Researcher: We have a 114-residue nanobody and its target, an adhesin from Cohnella, possibly just one domain of it.

The target sequence is: MKISDEAKVILTSALAENDCDCLRVISEAYCCGPELSFELNKRQAHDTATTINGIVVVMDAQTTSKAENITITTNDVGELVMEDAGPSCCS

The starting nanobody is: DVQLQESGGGLVQAGGSLRLSCAASGSTRGDYNAGWWRQAPGKEREFVARIQIYFAPQLADSVKGRFTISIDSAENTLALQMNRLKPEDTAVYYCFALQSGDYWGQGTQVTVSS

The two are predicted to dock like this:
């Protein structure tokens, strides 16, 4: 998983505004939809965290595999975008 | 407790538009992961659109360019604007919110006639 410098600026500000310290990545079991969702969170004692471009990211082992090809960047209006190089799956 | 209530469904001719709304009742939270799913008869429930705070909206490929998802901050409601509707869009549409326990609405029927 990668986080662009532009996304880092937004995430850092968003975490501070919400009194949070990590980005939690959650696996979703969707048919023909996004496999991952994101939450701003407070890190728990049992969480496995890694630091990606200065952002503390929490995800379990199964989620780590799904997130391997994900890049968080920004669009032209400054919104976060999740770019997935892996295939979308309907099965 | 939070309950989600969908509205705005109905019968519309192909090429027409509908706007669905999802209202949360009870204790509302700053829910940052909410969206719409749909289920046609005899099919599995499929993703339509979702919005997360700070992130650009995500839409299924089959509805990109036709549907728009938004949050009405004045009413604290989630909206799905559906344009250029096709008979294939006929389904029960469900609102959902993903936070400390997933919340789902009862569904609203959308029927698109040719």
């Amino acid at each position: 998983m990668k986080i662009s410098d532009e996304a880092k600026v937004i995430l850092t500000s968003a975490l501070a505004e919400n009194d949070c310290d990590c980005l939690r990545v959650i696996s979703e079991a969707y048919c023909c939809g996004p496999e991952l969702s994101f939450e701003l969170n407070k890190r728990q004692a049992h969480d496995t965290a890694t630091t990606i471009n200065g952002i503390v990211v929490v995800m379990d082992a199964q989620t780590t595999s799904k997130a391997e090809n994900i890049t968080i960047t920004t669009n032209d209006v400054g919104e976060l975008v999740m770019e997935d190089a892996g295939p979308s799956c309907c099965s | 407790d939070v309950q989600l209530q969908e509205s705005g469904g109905g019968l519309v001719q192909a090429g027409g538009s509908l706007r669905l709304s999802c209202a949360a009742s009870g204790s509302t939270r700053g829910d940052y992961n909410a969206g719409w799913w749909r289920q046609a008869p005899g099919k599995e429930r499929e993703f339509v659109a979702r919005i997360q705070i700070y992130f650009a909206p995500q839409l299924a490929d089959s509805v990109k360019g036709r549907f728009t998802i938004s949050i009405d901050s004045a009413e604290n409601t989630l909206a799905l604007q559906m344009n250029r509707l096709k008979p294939e869009d006929t389904a029960v549409y469900y609102c959902f919110a993903l936070q400390s326990g997933d919340y789902w609405g009862q569904g609203t029927q959308v029927t698109v006639s040719s």

How does it sit?

Modeller: Mostly through CDR2 and nearby framework, numbering each chain sequentially rather than by an antibody scheme. The binder's Trp37 lies against the target's Tyr30, and its Phe47 against Gly33 and Pro34. In CDR2, Arg50 rests on the target's Pro34 and hydrogen-bonds to Ser37 and the Leu36 backbone, while Gln52 bonds to the Phe38 backbone.

The binder's Tyr54 nestles against the target's Ala14 and Leu40 and hydrogen-bonds to Glu17 and Asn18. Its neighbour Phe55 covers the target's Phe38 and Leu80, and Ala56 meets Glu79. Both Tyr54 and Ala56 pair backbone to backbone with Leu80. These structures and all the binding effects are computed, not measured, and may be mistaken.

Researcher: Taking that as the parent, our best design so far, what does changing tyrosine 32 to lysine do?

Modeller: Computed binding stays about level. Neither side chain holds a steady contact with the target from this CDR1 position, so the new positive charge has no partner.

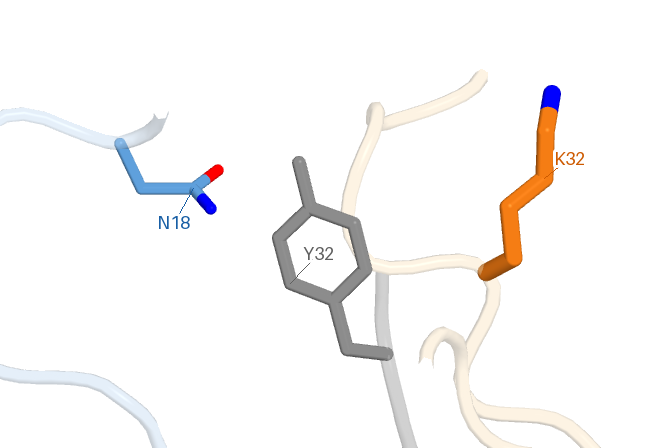
Tyrosine 32 to lysine near the target's Asn18, with the old side chain in gray, the new one in orange and target residues in blue. Here and below, any dashes link polar atoms that lie close in one sampled model; the text counts only contacts that most of the models share.

Researcher: And tyrosine 32 to phenylalanine?

Modeller: It ranks alongside the parent. Removing the hydroxyl leaves a ring that still has no lasting target contact. Elsewhere, the binder's Trp104 settles against the target's Tyr30, with no evident benefit.

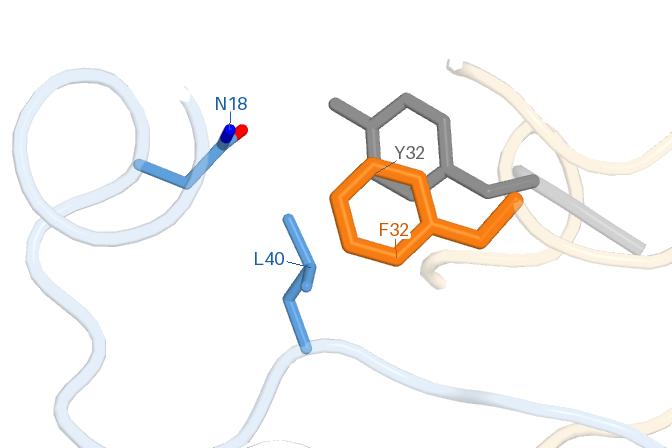
Tyrosine 32 to phenylalanine, with the target's Asn18 and Leu40.

Researcher: What about tyrosine 32 to leucine?

Modeller: The predicted effect is neutral. Leucine also fails to engage the target, and the binder's Trp104 again meets the target's Tyr30. The aromatic ring seems dispensable here.

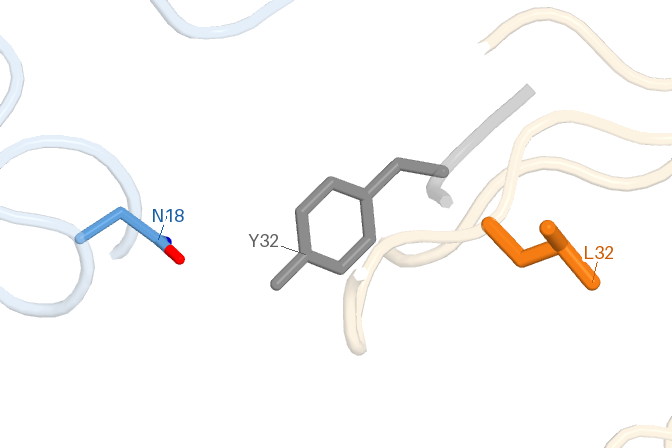
Tyrosine 32 to leucine beside the target's Asn18.

Researcher: Next door in CDR1, asparagine 33 to tyrosine?

Modeller: Binding is expected to be much the same. Asparagine grazes the target's Ser37, whereas the larger ring leans on it. The binder's Phe47, Leu98 and Trp104 pick up contacts, but its Arg50 loses the hydrogen bond to Ser37, so gains and losses may cancel. The parent is still the starting design.

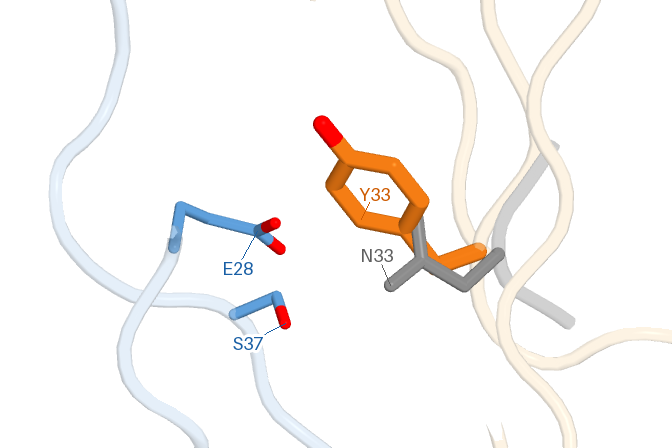
Asparagine 33 to tyrosine, with the target's Glu28 and Ser37.

Researcher: In CDR2, how does tyrosine 54 to phenylalanine fare?

Modeller: It ranks about even. Without the hydroxyl, the hydrogen bonds to the target's Glu17 and Asn18 disappear. The ring still lies against Ala14 and Leu40, adds Leu80, and the backbone bond to Leu80 survives. Those side-chain hydrogen bonds may be worth little, since water can satisfy the same groups.

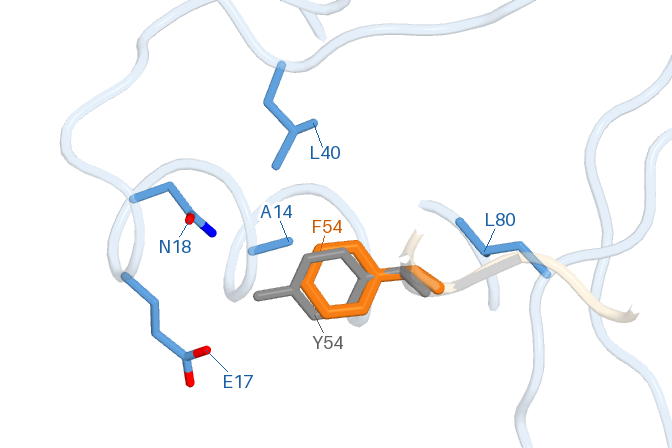
Tyrosine 54 to phenylalanine among the target's Ala14, Glu17, Asn18, Leu40 and Leu80.

Researcher: What happens with glutamine 58 to glutamate?

Modeller: This edit is predicted to boost binding, and the design becomes the parent. The CDR2 glutamine skims the target's Pro34 and Met82, and glutamate skims only Met82, so its own contacts don't explain the gain.

Elsewhere, the binder's Trp37 reaches the target's Gly33, Phe47 forms a backbone hydrogen bond with Cys32, and Phe55 meets Val81, while Arg50 eases off Ser37. A subtle reseating might help, although the Phe47 bond also appears with Tyr33, where the ranking doesn't move.

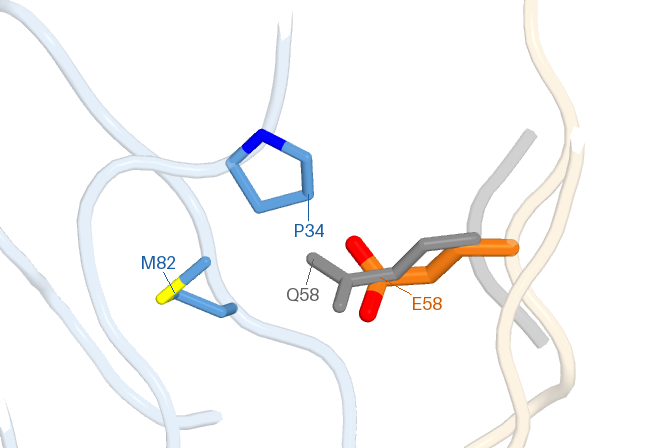
Glutamine 58 to glutamate, with the target's Pro34 and Met82.

Researcher: With Glu58 in place, what does tyrosine 32 to lysine do?

Modeller: Computed binding is essentially unchanged. As before, neither residue finds a stable partner on the target, and Tyr32 stays.

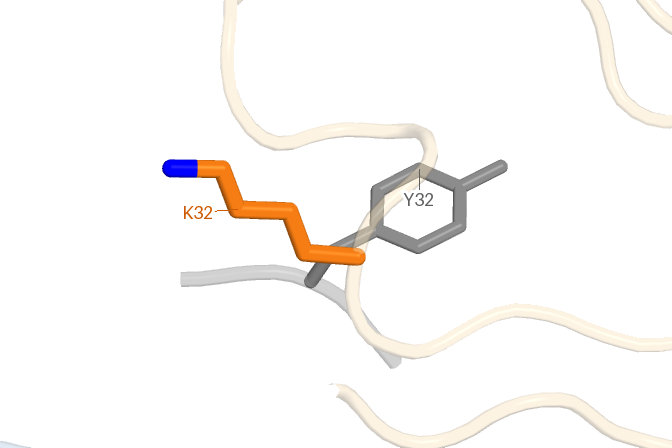
Tyrosine 32 to lysine, with no target residue near enough to be drawn.

Researcher: Earlier in CDR1, arginine 29 to glycine?

Modeller: It ranks with the parent. Arginine only brushes the target's Glu39 and Asn41, and glycine makes no steady contact. Being near an acidic residue apparently earns this arginine little.

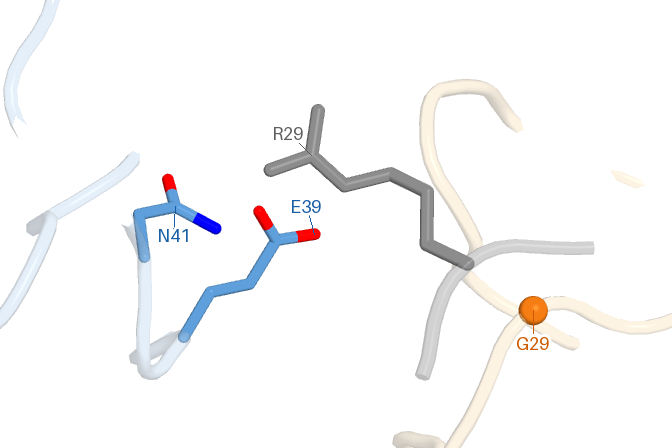
Arginine 29 to glycine, with the target's Glu39 and Asn41.

Researcher: And arginine 29 to asparagine?

Modeller: No real change in binding is predicted. The shorter, neutral side chain gives up the same faint contacts with the target's Glu39 and Asn41, which again suggests that this position is peripheral.

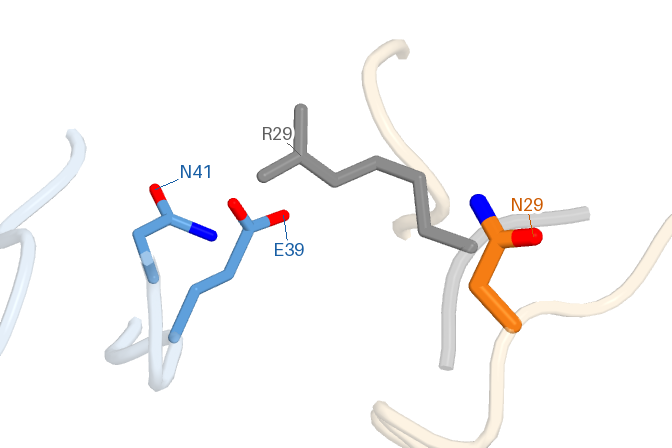
Arginine 29 to asparagine near the target's Glu39 and Asn41.

Researcher: In CDR3, what comes of leucine 98 to glutamate?

Modeller: The design is expected to be neither a stronger nor a weaker binder. Leucine rests against the target's Ile26. Glutamate exchanges that for a hydrogen bond to Ser37, but brings its negative charge close to Glu28 and Glu39, and the binder's Asn33 loses its own bond to Ser37. The new bond may just offset those costs.

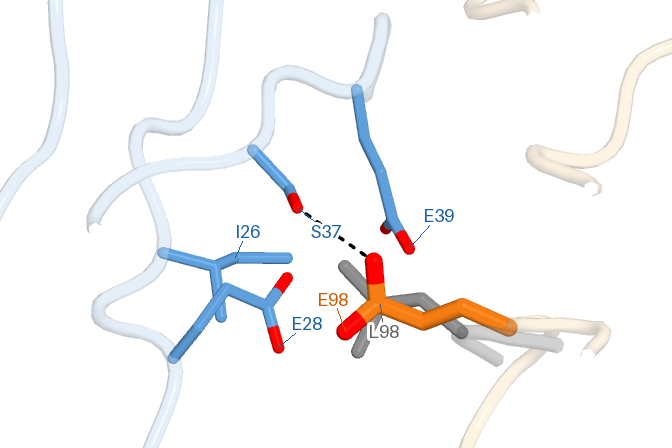
Leucine 98 to glutamate among the target's Ile26, Glu28, Ser37 and Glu39.

Researcher: How about leucine 98 to valine?

Modeller: Computed binding holds steady. The shorter valine makes only glancing contact with the target's Ile26, Glu28, Ser37 and Glu39, so leucine's hydrophobic contact with Ile26 probably contributes little.

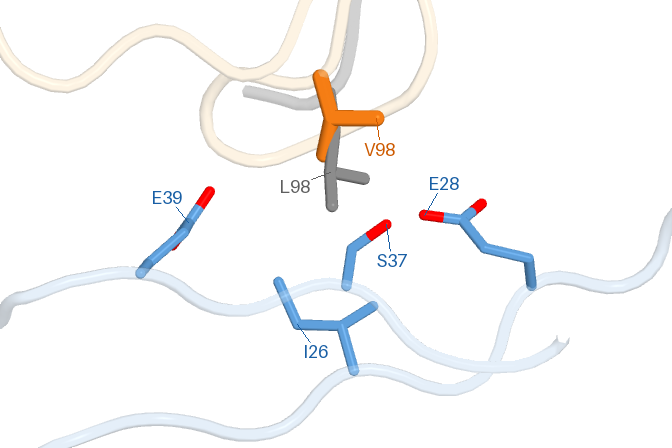
Leucine 98 to valine, with the target's Ile26, Glu28, Ser37 and Glu39.

Researcher: Back in CDR2, tyrosine 54 to threonine?

Modeller: The predicted effect is negligible. Threonine gives up the target's Ala14, Leu40, Glu17 and Asn18, but touches Ile10 and Leu80 and keeps the backbone bond to Leu80. The binder's Ile53 now covers Leu40, perhaps compensating for the missing ring.

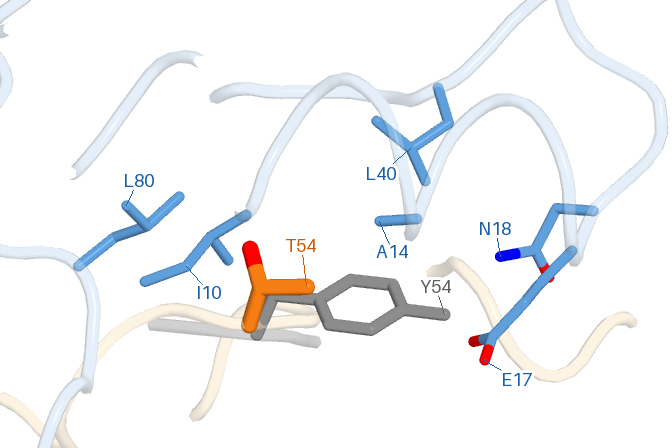
Tyrosine 54 to threonine, with the target's Ile10, Ala14, Glu17, Asn18, Leu40 and Leu80.

Researcher: What does aspartate 31 to tyrosine do?

Modeller: It ranks no better and no worse. This CDR1 aspartate lightly touches the target's Glu39 and Leu40, and tyrosine only grazes Leu40. The added bulk finds no snug fit, and the binder's Asn33 loses its hydrogen bond to the target's Ser37.

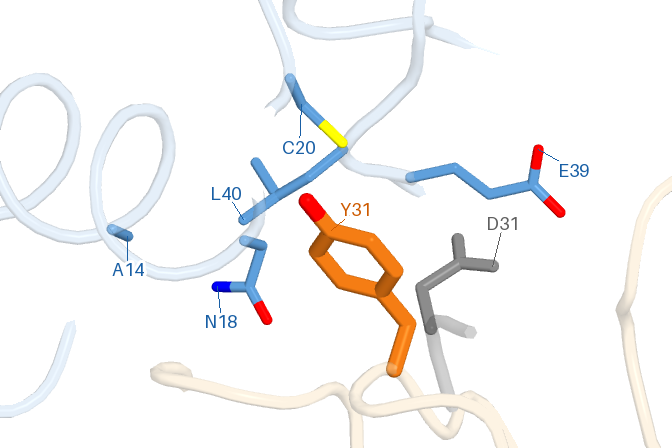
Aspartate 31 to tyrosine, with the target's Ala14, Asn18, Cys20, Glu39 and Leu40.

Researcher: And aspartate 31 to glycine?

Modeller: Predicted binding hardly moves. Glycine trades the faint contacts with the target's Glu39 and Leu40 for an equally faint one with Asn18. Neither size nor charge seems to matter much here, and Glu58 remains the only edit carried forward.

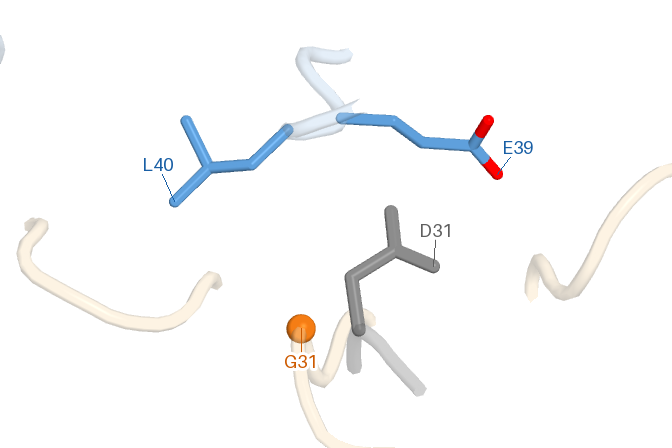
Aspartate 31 to glycine near the target's Glu39 and Leu40.

Researcher: What about leucine 98 to arginine?

Modeller: Computed binding goes up, making this the new parent. In place of leucine's contact with the target's Ile26, arginine forms a salt bridge with Glu28 and a hydrogen bond to Ser37. The binder's Asp102 also no longer sits close to the like-charged Glu28, and its Gln52 settles against Ser37, though its Phe55 lets go of Val81.

Glutamate at position 98 also bonds to Ser37 without a predicted gain, so the likely advantage is a long, positive side chain meeting an acidic patch.

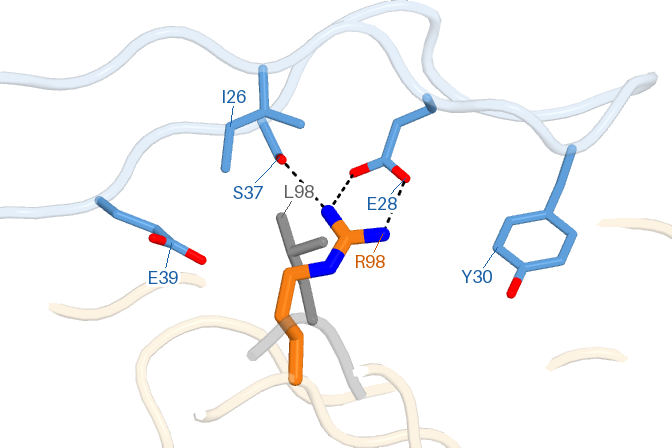
Leucine 98 to arginine among the target's Ile26, Glu28, Tyr30, Ser37 and Glu39.

Researcher: On that parent, arginine 50 to phenylalanine?

Modeller: The design is expected to be a far weaker binder, so Arg50 stays. This CDR2 arginine lies on the target's Pro34 and hydrogen-bonds to the Leu36 backbone. Phenylalanine contacts Pro34 and Ser37, but its ring cannot supply that bond. The binder's Phe47 also loses its backbone bond to the target's Cys32, merely resting against it. Covering this surface is apparently not enough without the polar anchoring.

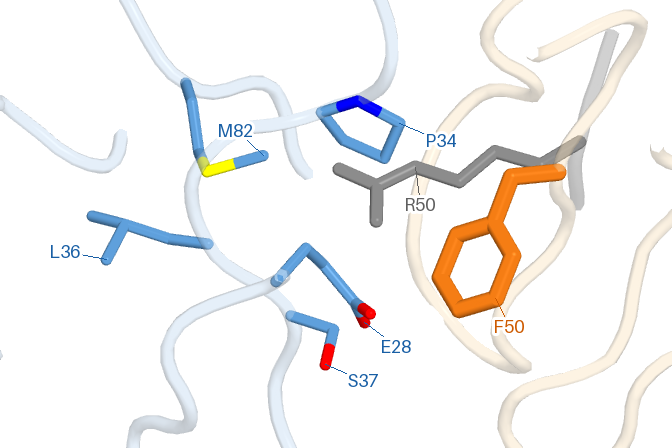
Arginine 50 to phenylalanine, with the target's Glu28, Pro34, Leu36, Ser37 and Met82.

Researcher: How does tyrosine 54 to histidine compare?

Modeller: It ranks level with the parent. The smaller ring keeps the target's Ala14 and Leu80, including the backbone bond, but loses Leu40 and the hydrogen bonds to Glu17 and Asn18. The binder's Trp37 adds a contact with the target's Pro34, with no net benefit.

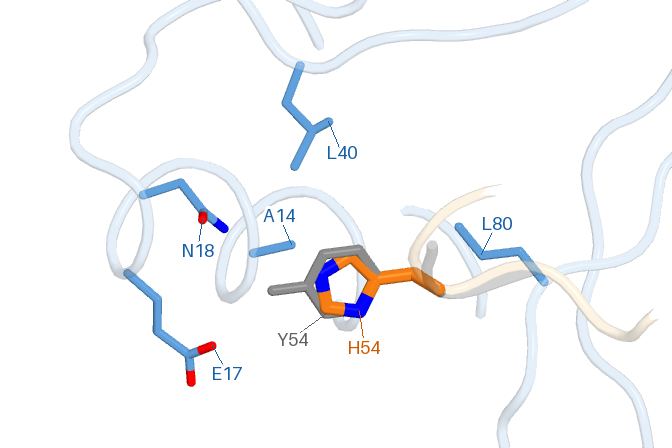
Tyrosine 54 to histidine, with the target's Ala14, Glu17, Asn18, Leu40 and Leu80.

Researcher: And tyrosine 54 to arginine?

Modeller: The predicted effect is again neutral. Arginine lies along the target's Ile10, Ala14 and Leu80 and forms a salt bridge with Glu17, replacing tyrosine's side-chain hydrogen bonds. The binder's Ile53 takes over the target's Leu40, and Phe55 regains Val81. Every residue tried at position 54 keeps the backbone bond to Leu80, which may explain the tolerance.

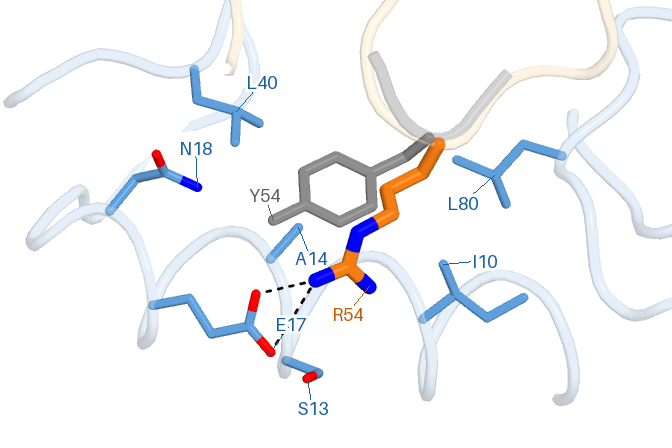
Tyrosine 54 to arginine, with the target's Ile10, Ser13, Ala14, Glu17, Asn18, Leu40 and Leu80.

Researcher: With Glu58 and Arg98 both present, what does tyrosine 32 to lysine do?

Modeller: It is predicted to boost binding, and the edit is kept. In this parent, Tyr32 hydrogen-bonds to the target's Asn18. Lysine instead lies against Glu39 and forms a salt bridge with it, a pairing absent in the earlier Lys32 designs. Only Arg98 distinguishes this design from the previous one with Lys32, so it may help position CDR1, though the contacts don't show how.

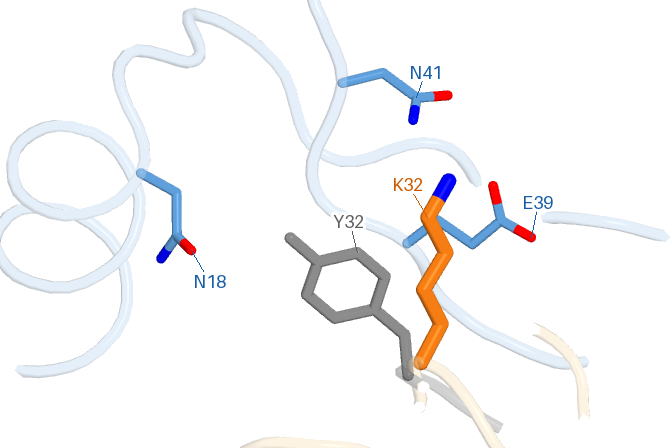
Tyrosine 32 to lysine, with the target's Asn18, Glu39 and Asn41.

Researcher: Which design comes out best overall?

Modeller: That one, combining glutamine 58 to glutamate, leucine 98 to arginine and tyrosine 32 to lysine. It ranks far better than the start, although its predicted interface is only moderately confident.

Its sequence is: DVQLQESGGGLVQAGGSLRLSCAASGSTRGDKNAGWWRQAPGKEREFVARIQIYFAPELADSVKGRFTISIDSAENTLALQMNRLKPEDTAVYYCFARQSGDYWGQGTQVTVSS

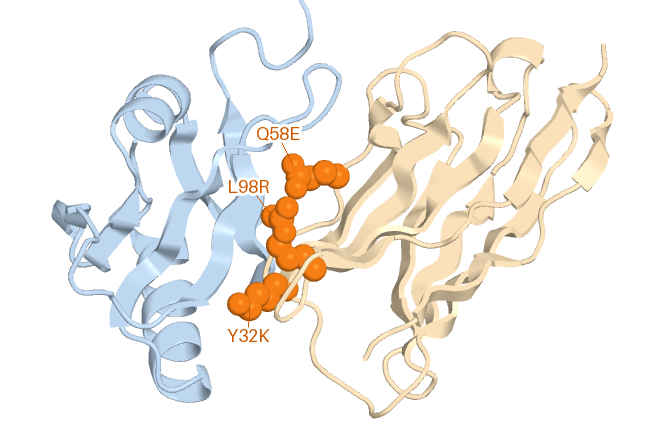
The whole final complex, with the target in pale blue, the binder in pale orange and the side chains that differ from the start as orange spheres.

Researcher: So what does this target want from a binder?

Modeller: The predictions favor a core of backbone hydrogen bonds and aromatic contacts, supported by well-placed positive charges. The binder's Arg50 and Gln52 bond to the backbone of the target's Leu36 and Phe38, while positions 54 and 56 pair with Leu80. Aromatic residues at binder positions 37, 47, 55 and 104 cover the target's Tyr30, Gly33, Pro34, Phe38 and Leu80, though no edit tests them.

Long, positive side chains are favored at binder position 98, facing the target's Glu28, and, with Arg98 present, at position 32, facing Glu39. Glutamate is favored at 58 for unclear reasons. Binder positions 29 and 31 look permissive, as does 54, where even a salt bridge brings no predicted gain.

The predictions argue against counting on extra bulk or charge in CDR1 where it finds no firm partner, and most strongly against replacing Arg50 with a ring that cannot hydrogen-bond to the target's backbone.